Scientist: Which part of the target does the binder cover?

Colleague: A patch made mostly of helix surface, with a loop at its edge. It mixes greasy side chains with acidic ones, and in places the target's backbone is open to hydrogen bonding. The binder lays the strands of a small sheet across it. The target is a CheX-like domain-containing protein, a chemotaxis phosphatase family member from an unclassified deltaproteobacterium. Every structure and every binding effect we discuss is computed, not measured, and may be mistaken.

Scientist: These are the two chains, and the starting binder is our first reference.

Target: MKTKIEKALEEATISTFEDICFMYPVPELKDIQKNLKLEAAAEVKYRGEFTGKLLIETRGGLFSAIAANILSNDSPGSRQKKDALGEIANIICGNIVPYLGLGGRGYKIESPKSLNKDELLKQKSQAKPLAKVTLNFNQGRVDVKFFVDDNSAAKEKKG

Starting binder: NRRFSDEELVRIKDEVLRQLGLRVRIHKQQIHRVGEESAFVFLPAETEDGPILIKVVVKNDGTVIFSARTQDGKEYRRTFLLRGDVLTEV

Backbone model:
């Protein structure tokens, strides 16, 4: 049973990959997608009435595939791959923030940040996401998690 | 440090559509920047034959790449080179 915001995150993630990257989810066919190695991750912070972040992690060949498809470039460089993943995260975050209320008015989305494995592991141990989505593609796997800070409403009443 | 302004990106997109002979009703026009060296204009749009998703990538070296997907799943990719104000398909 999925919450309203979890369904929204799933829809925003699917549509971003389909519309921007022309990449289409496939069913989980085998446990092989579960064992794919973490390739890259990014986070996008947002602030407004609530604060929080969106976390995206890619496994297998998806990190390269995202950049190749967004930029129409078969051999994207390391900087291009990071920038492309960050922009995907930014787009998804912008599509999900309106579900936090007021149609998203008064929210600001900060520039994406690339995360190394140590930074990602610390994030997984500290908080439970409000919503999460896993999608599988022929090229690899993506996990997207959306977080809201526990006391963020008190911090944002100055407006 | 982007190379092209938002207005220039829109003009490049318009010239691509003109050279390809595409007549579309645009539902949305979004500009996305991918680092300092690339941007793309994303256009969910409508043709006489149905919905089309258009993306025009503009790179700082003058490379311009049209990509589209129609409702039936066909994909199109056309490459252009911008030199000065002249856009030429390559």
């Amino acid at each position: 049973m999925k919450t309203k915001i979890e369904k929204a995150l799933e829809e925003a993630t699917i549509s971003t990959f389909e519309d921007i990257c022309f990449m289409y989810p496939v069913p989980e066919l085998k446990d092989i997608q579960k064992n794919l190695k973490l390739e890259a991750a990014a986070e996008v912070k947002y602030r407004g009435e609530f604060t929080g972040k969106l976390l995206i992690e890619t496994r297998g060949g998806l990190f390269s595939a995202i950049a190749a498809n967004i930029l129409s470039n078969d051999s994207p460089g390391s900087r291009q791959k990071k920038d492309a993943l960050g922009e995907i995260a930014n787009i998804i975050c912008g599509n999900i923030v309106p579900y936090l209320g007021l149609g998203g008015r008064g929210y600001k989305i900060e520039s994406p940040k690339s995360l190394n494995k140590d930074e990602l592991l610390k994030q997984k141990s500290q908080a439970k996401p409000l919503a999460k989505v896993t999608l599988n593609f022929n090229q690899g796997r993506v996990d997207v998690k959306f977080f809201v800070d526990d006391n963020s409403a008190a911090k944002e009443k100055k407006g | 440090n982007r190379r092209f302004s938002d207005e220039e990106l829109v003009r490049i997109k318009d010239e691509v559509l003109r050279q390809l002979g595409l007549r579309v009703r645009i539902h949305k026009q979004q500009i996305h920047r991918v680092g300092e060296e690339s941007a793309f204009v994303f256009l969910p749009a409508e043709t006489e034959d149905g919905p089309i998703l258009i993306k025009v990538v503009v790179k700082n070296d003058g490379t311009v790449i049209f990509s589209a997907r129609t409702q039936d799943g066909k994909e199109y990719r056309r490459t252009f080179l911008l030199r000065g104000d002249v856009l030429t398909e390559v």

Colleague: On the target, the helices contribute D19, I20, N69, I70, L71, D83, A84, E87 and I91, among others. The loops contribute F22, Y24, S72, N73 and D74.

Scientist: Begin on the binder's strand 1. If we make H32R and V34M together, do we lose affinity?

Colleague: Yes, predicted affinity falls a long way, so the reference stays. In the reference, H32 hydrogen-bonds to the target's E87 and also contacts I91, while V34 sits against L71, D83 and A84. The mutant has no reliably predicted placement, so its new contacts can't be read. The two replacements came together, so neither can be blamed alone.

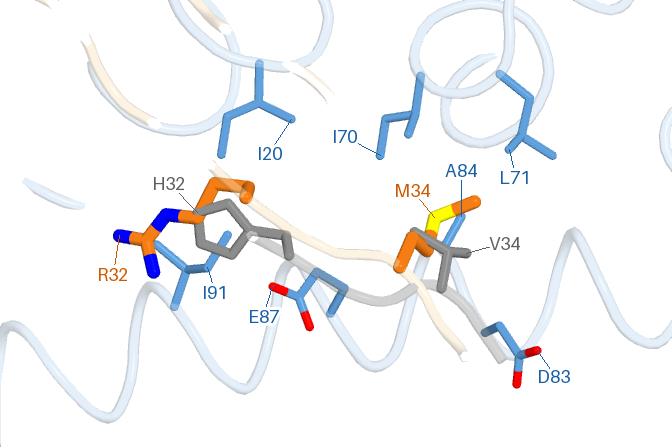
Close-up of H32R and V34M, with the old side chains gray, the new ones orange and target residues including L71, D83 and E87 blue. These views use one predicted model apiece and draw its polar contacts as dashes; the text follows the consensus of the predictions, so the two can differ.

Scientist: Now strand 3. Classify the K55R mutant as affinity-enhancing, affinity-reducing or neutral toward the target.

Colleague: Affinity-enhancing, by prediction, and it becomes the reference. K55 reaches the target's backbone with its side chain, hydrogen-bonding at I20, N69 and I70. R55 keeps all three bonds and adds contact with the side chains of F22 and I70. The binder's L53 also comes to touch F22. A likely reason is that arginine keeps lysine's positive charge while offering a larger surface to lie against its neighbors.

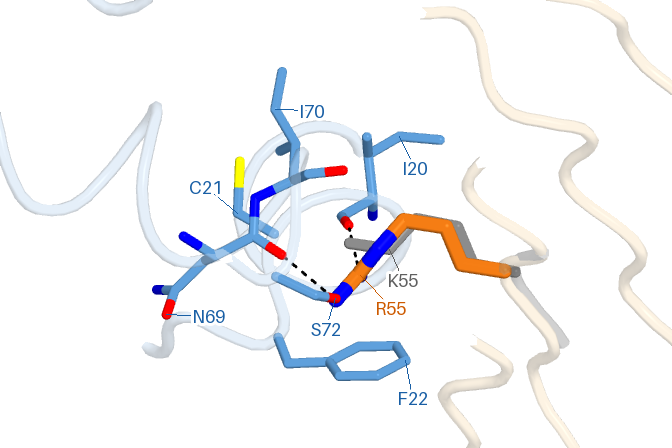
Close-up of K55R beside the target's I20, F22, N69 and I70.

Scientist: Will S38W on strand 2, combined with L53I on strand 3, let the binder engage the target more strongly?

Colleague: No, less strongly, according to the prediction, and the reference is kept. S38 hardly meets the target, whereas W38 lies against L71 and Q80. L53 contacts D19 and F22, but I53 keeps only F22. The binder's R77 also loses its salt bridge with the target's D74. Perhaps the new tryptophan contacts don't make up for those losses, but the pair can't be separated.

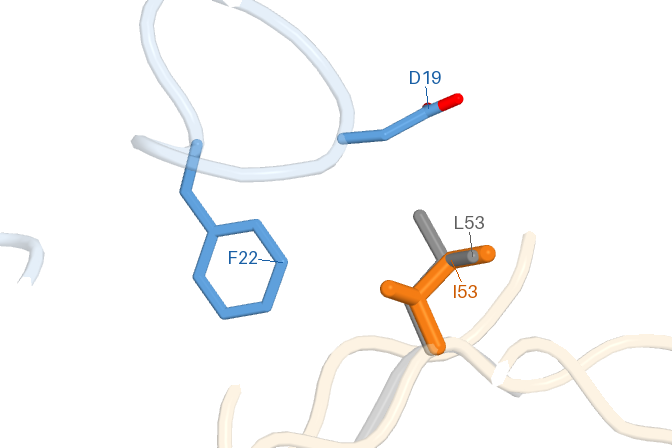
Close-up of L53I beside the target's D19 and F22.

Scientist: Is binding lost with R33P, on strand 1?

Colleague: Yes, predicted binding declines severely, and the mutant is dropped. Direct contact explains little, since both R33 and P33 only graze the target's E87. The R77 salt bridge with D74 disappears here too. The cause may lie within the binder: proline has no backbone N–H to give to a hydrogen bond, so it often disturbs a strand.

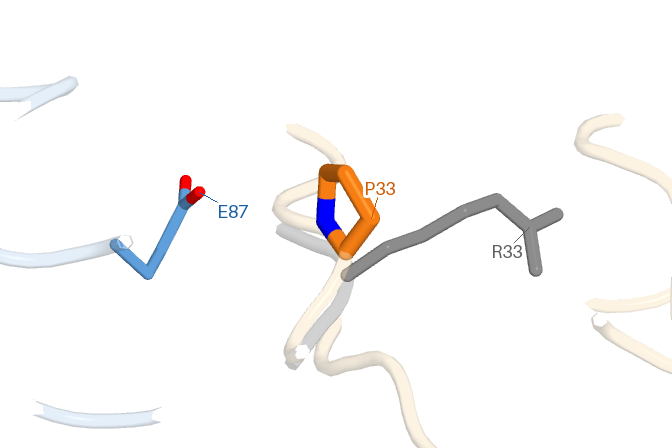
Close-up of R33P beside the target's E87.

Scientist: Back to position 55, which is now arginine. Is R55Q expected to be affinity-enhancing or affinity-reducing?

Colleague: Expected to be reducing, and by a large margin, so R55 stays. R55 holds the backbone of I20, N69 and I70 and covers F22 and I70. With Q55 the prediction gives no trustworthy placement, so we can't say which contacts survive. Glutamine is polar but shorter and uncharged. Since lysine and arginine both serve better here, length and positive charge probably matter.

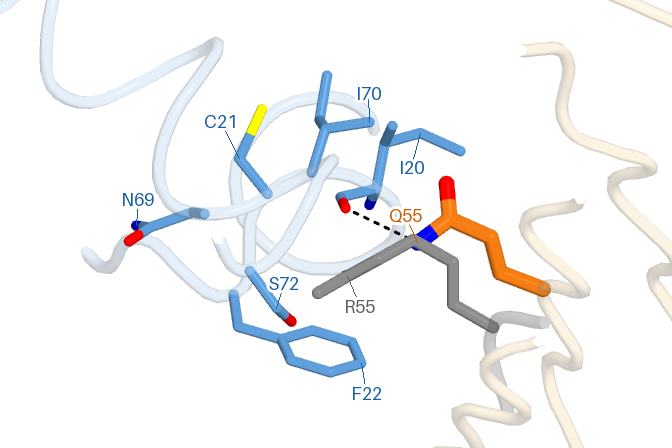
Close-up of R55Q beside the target's I20, F22, N69 and I70.

Scientist: If we make F42V on strand 2, do we lose affinity?

Colleague: Yes, affinity is predicted to fall, though not as drastically as with R55Q. The reference keeps F42, which rests on the target's D19 and I20. V42 still meets I20 but no longer D19. The simplest inference is size: valine is greasy too, but too small to cover what phenylalanine covers.

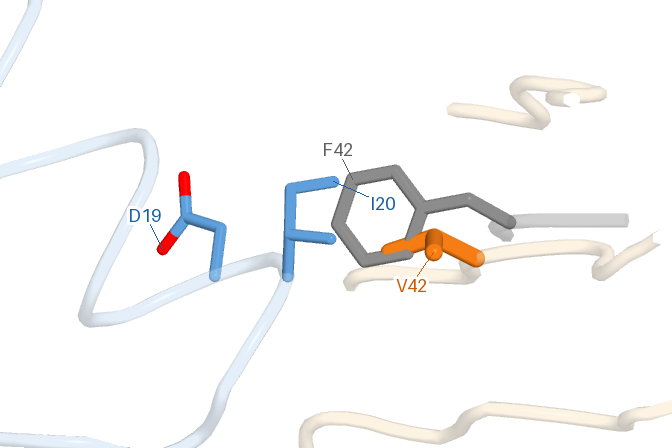
Close-up of F42V beside the target's D19 and I20.

Scientist: How would you classify the mutant carrying V34H on strand 1 and V57M on strand 3: affinity-enhancing, affinity-reducing or neutral?

Colleague: Affinity-reducing, and strongly so in the prediction; it isn't carried forward. In the reference, V34 touches L71, D83, A84 and E87, and V57 sits on L71. The mutant has no dependable modelled placement, so there are no new contacts to compare. Both replacements alter side chains near L71, and this result doesn't tell us which one does the harm.

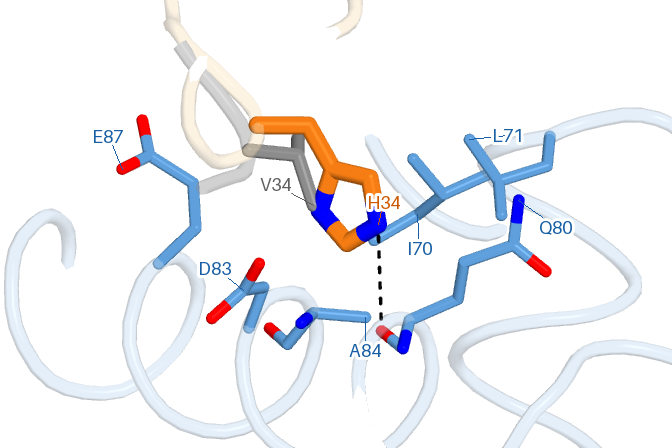
Close-up of V34H beside the target's L71, D83, A84 and E87.

Scientist: Next, strand 4. Will I65V and S67A together let the binder engage the target more strongly?

Colleague: Yes, more strongly, the prediction says, and this mutant is the new reference. V65 still contacts the target's S72, as I65 did. S67 hydrogen-bonds to S72, while A67 scarcely meets it. So a hydrogen bond is lost and the design still ranks higher, which the contacts don't explain. At least that bond doesn't seem essential in this setting. The credit belongs to the pair.

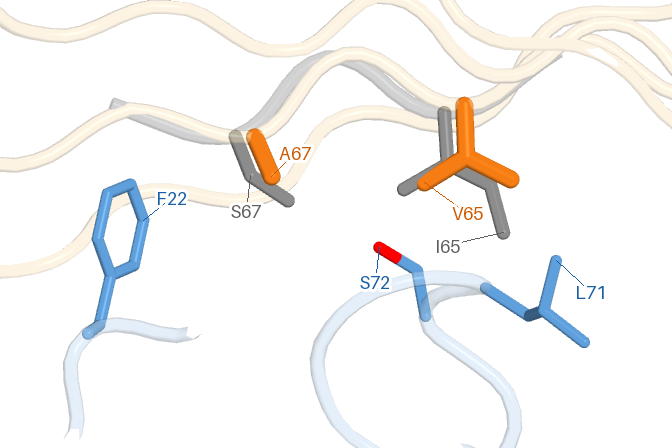
Close-up of I65V and S67A beside the target's F22, L71 and S72.

Scientist: Is binding lost with K59Y, on strand 3?

Colleague: No, it's gained, as far as the prediction goes, and Y59 joins the reference. In the starting model K59 hydrogen-bonds to the backbone of L71, but in the latest reference it only brushes L71 and N73. Y59's side chain makes a hydrogen bond to the L71 backbone. Tyrosine can both hydrogen-bond and offer an aromatic face, and the regained bond is a plausible source of the improvement.

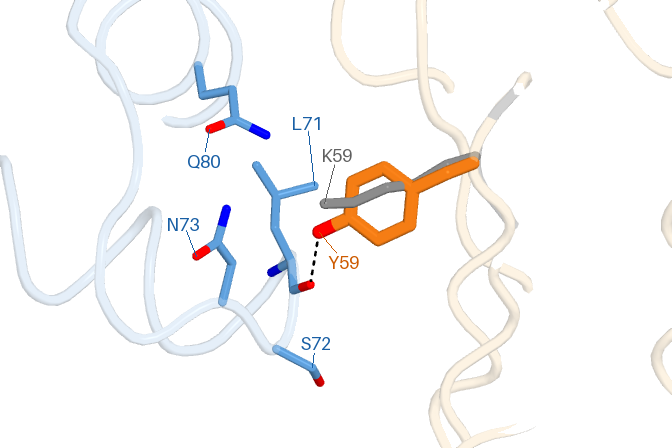
Close-up of K59Y beside the target's L71, S72, N73 and Q80.

Scientist: Is F40W, on strand 2, expected to be affinity-enhancing or affinity-reducing?

Colleague: Expected to be strongly reducing, so F40 remains. F40 packs against two greasy target residues, I20 and I70. W40 leaves the complex without a confidently predicted arrangement. Tryptophan is aromatic as well, but bulkier, so the space here may be too tight for it.

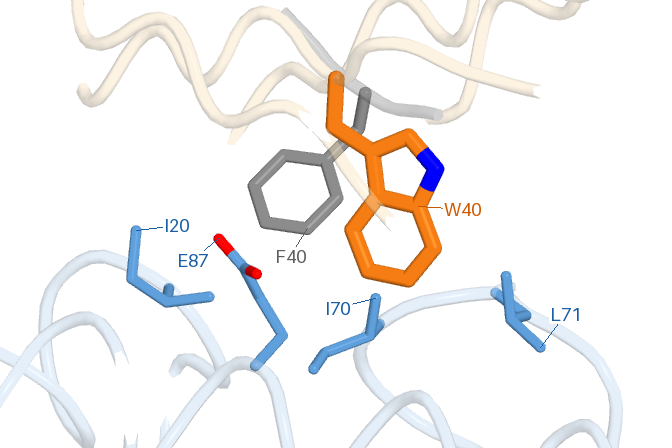
Close-up of F40W beside the target's I20, I70, L71 and E87.

Scientist: On strand 4, if we make R69Y, do we lose affinity?

Colleague: Yes, a great deal of it, in the prediction, and the reference is unchanged. R69 lies against the target's F22 and Y24 and also hydrogen-bonds to Y24. Y69 keeps both packing contacts but not the hydrogen bond. That suggests aromatic contact alone can't replace what arginine does here.

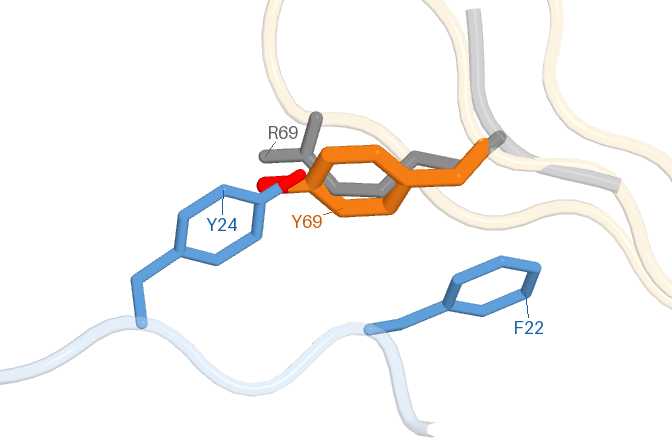
Close-up of R69Y beside the target's F22 and Y24.

Scientist: Then classify R69F at the same position: affinity-enhancing, affinity-reducing or neutral?

Colleague: Affinity-reducing, again by a wide predicted margin, and R69 stays. F69 also touches F22 and Y24 and also lacks the hydrogen bond to Y24. Nearby, the binder's R55 gives up its bond to the I70 backbone and bonds to S72 instead. Like tyrosine, phenylalanine lacks arginine's positive charge, so both results fit a need for a charged, hydrogen-bonding side chain.

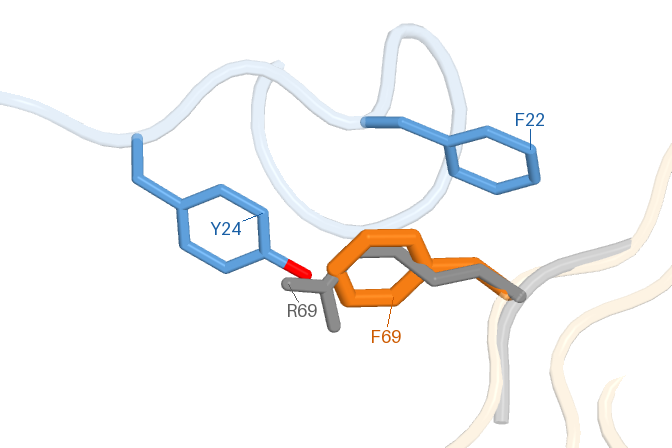
Close-up of R69F beside the target's F22 and Y24.

Scientist: Will V34A, made alone on strand 1, let the binder engage the target more strongly?

Colleague: No, far less strongly, by prediction, and V34 is retained. V34 reaches L71, D83, A84 and E87, while A34 keeps only D83. The binder's L53 also loses its contact with F22. Alanine is probably too small to fill the space. This single replacement shows that position 34 matters by itself, which the earlier paired mutants couldn't.

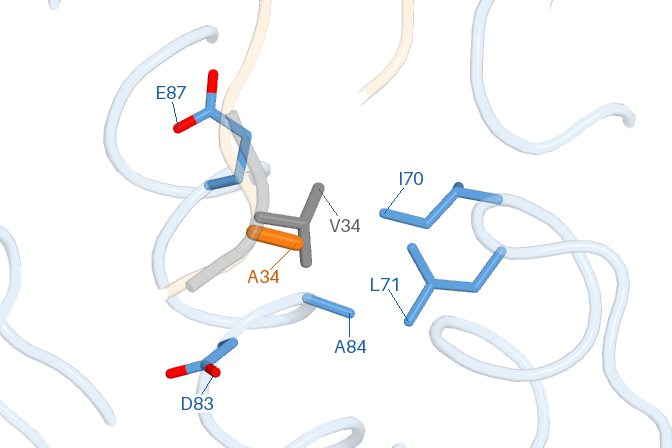
Close-up of V34A beside the target's L71, D83, A84 and E87.

Scientist: Is binding lost with F40Y?

Colleague: Yes, it is predicted to drop sharply, so the reference keeps F40. Y40 touches the same I20 and I70 as F40 does, so the contact list doesn't account for the drop. One possibility is that tyrosine's added hydroxyl is poorly suited to such greasy surroundings.

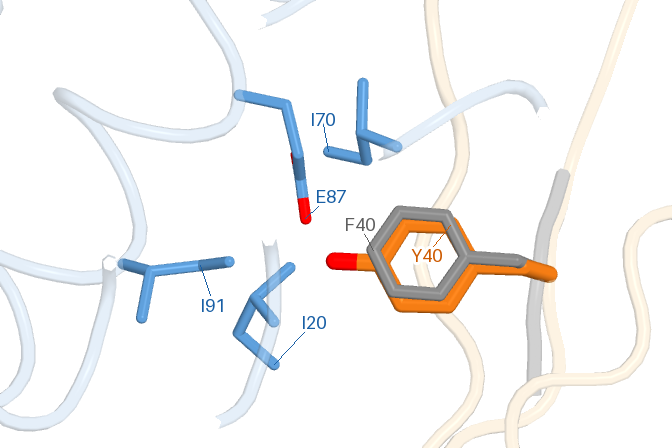
Close-up of F40Y beside the target's I20, I70, E87 and I91.

Scientist: And L53R, on strand 3: expected to be affinity-enhancing or affinity-reducing?

Colleague: Expected to be neither; it ranks about level with the reference, which is therefore left as it is. L53 contacts D19 and F22. R53 keeps both and adds a salt bridge with D19, as opposite charges allow. Why that brings no predicted gain isn't clear from the contacts. Losing a greasy side chain may offset it.

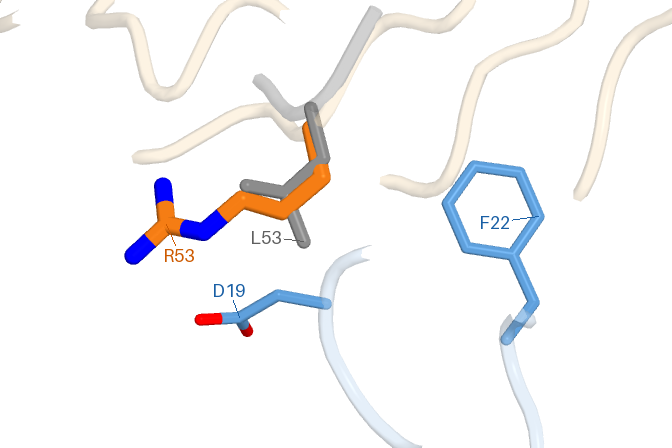
Close-up of L53R beside the target's D19 and F22.

Scientist: Which design stands as the overall best?

Colleague: The reference with K55R, I65V, S67A and K59Y, which is predicted to bind far better than the starting binder.

Best design: NRRFSDEELVRIKDEVLRQLGLRVRIHKQQIHRVGEESAFVFLPAETEDGPILIRVVVYNDGTVVFAARTQDGKEYRRTFLLRGDVLTEV

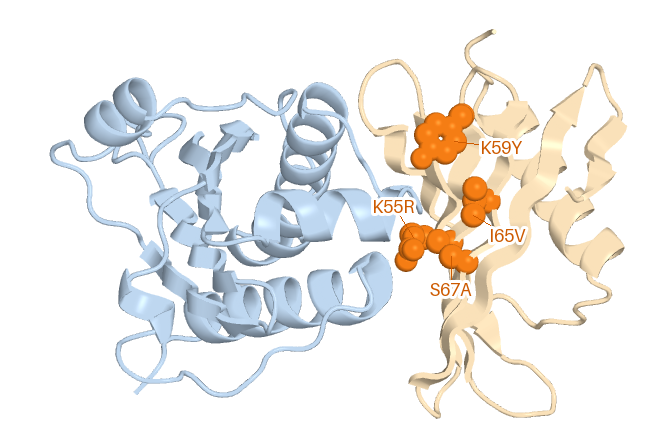
The whole final complex, with the target pale blue, the binder pale orange and the side chains that differ from the start shown as orange spheres.

Scientist: So what does this target want from a binder?

Colleague: The predictions favor a greasy center with positive, hydrogen-bonding side chains around it. Facing I20 and I70, position 40 favors phenylalanine; tyrosine and tryptophan both do badly. Position 42 also favors phenylalanine over the smaller valine. Position 34 favors valine against L71 and the residues around D83: alanine alone is much worse, and methionine and histidine each failed alongside a second replacement.

Scientist: And the charged positions?

Colleague: Position 55 wants a long, positive side chain to reach the backbone of I20, N69 and I70, with arginine ahead of lysine and glutamine poor. Position 69 wants arginine for Y24, not an aromatic ring. Position 59 favors tyrosine, bonding to the L71 backbone. Position 53 accepts leucine or arginine about equally, while isoleucine was tried only beside S38W, so its own effect is unknown.

Scientist: What should a designer avoid?

Colleague: Proline at position 33, for one, even though that residue barely meets the target. Avoid, too, judging a replacement by its contact count: F40Y keeps its contacts and fares badly, while I65V with S67A gives up a hydrogen bond and fares better.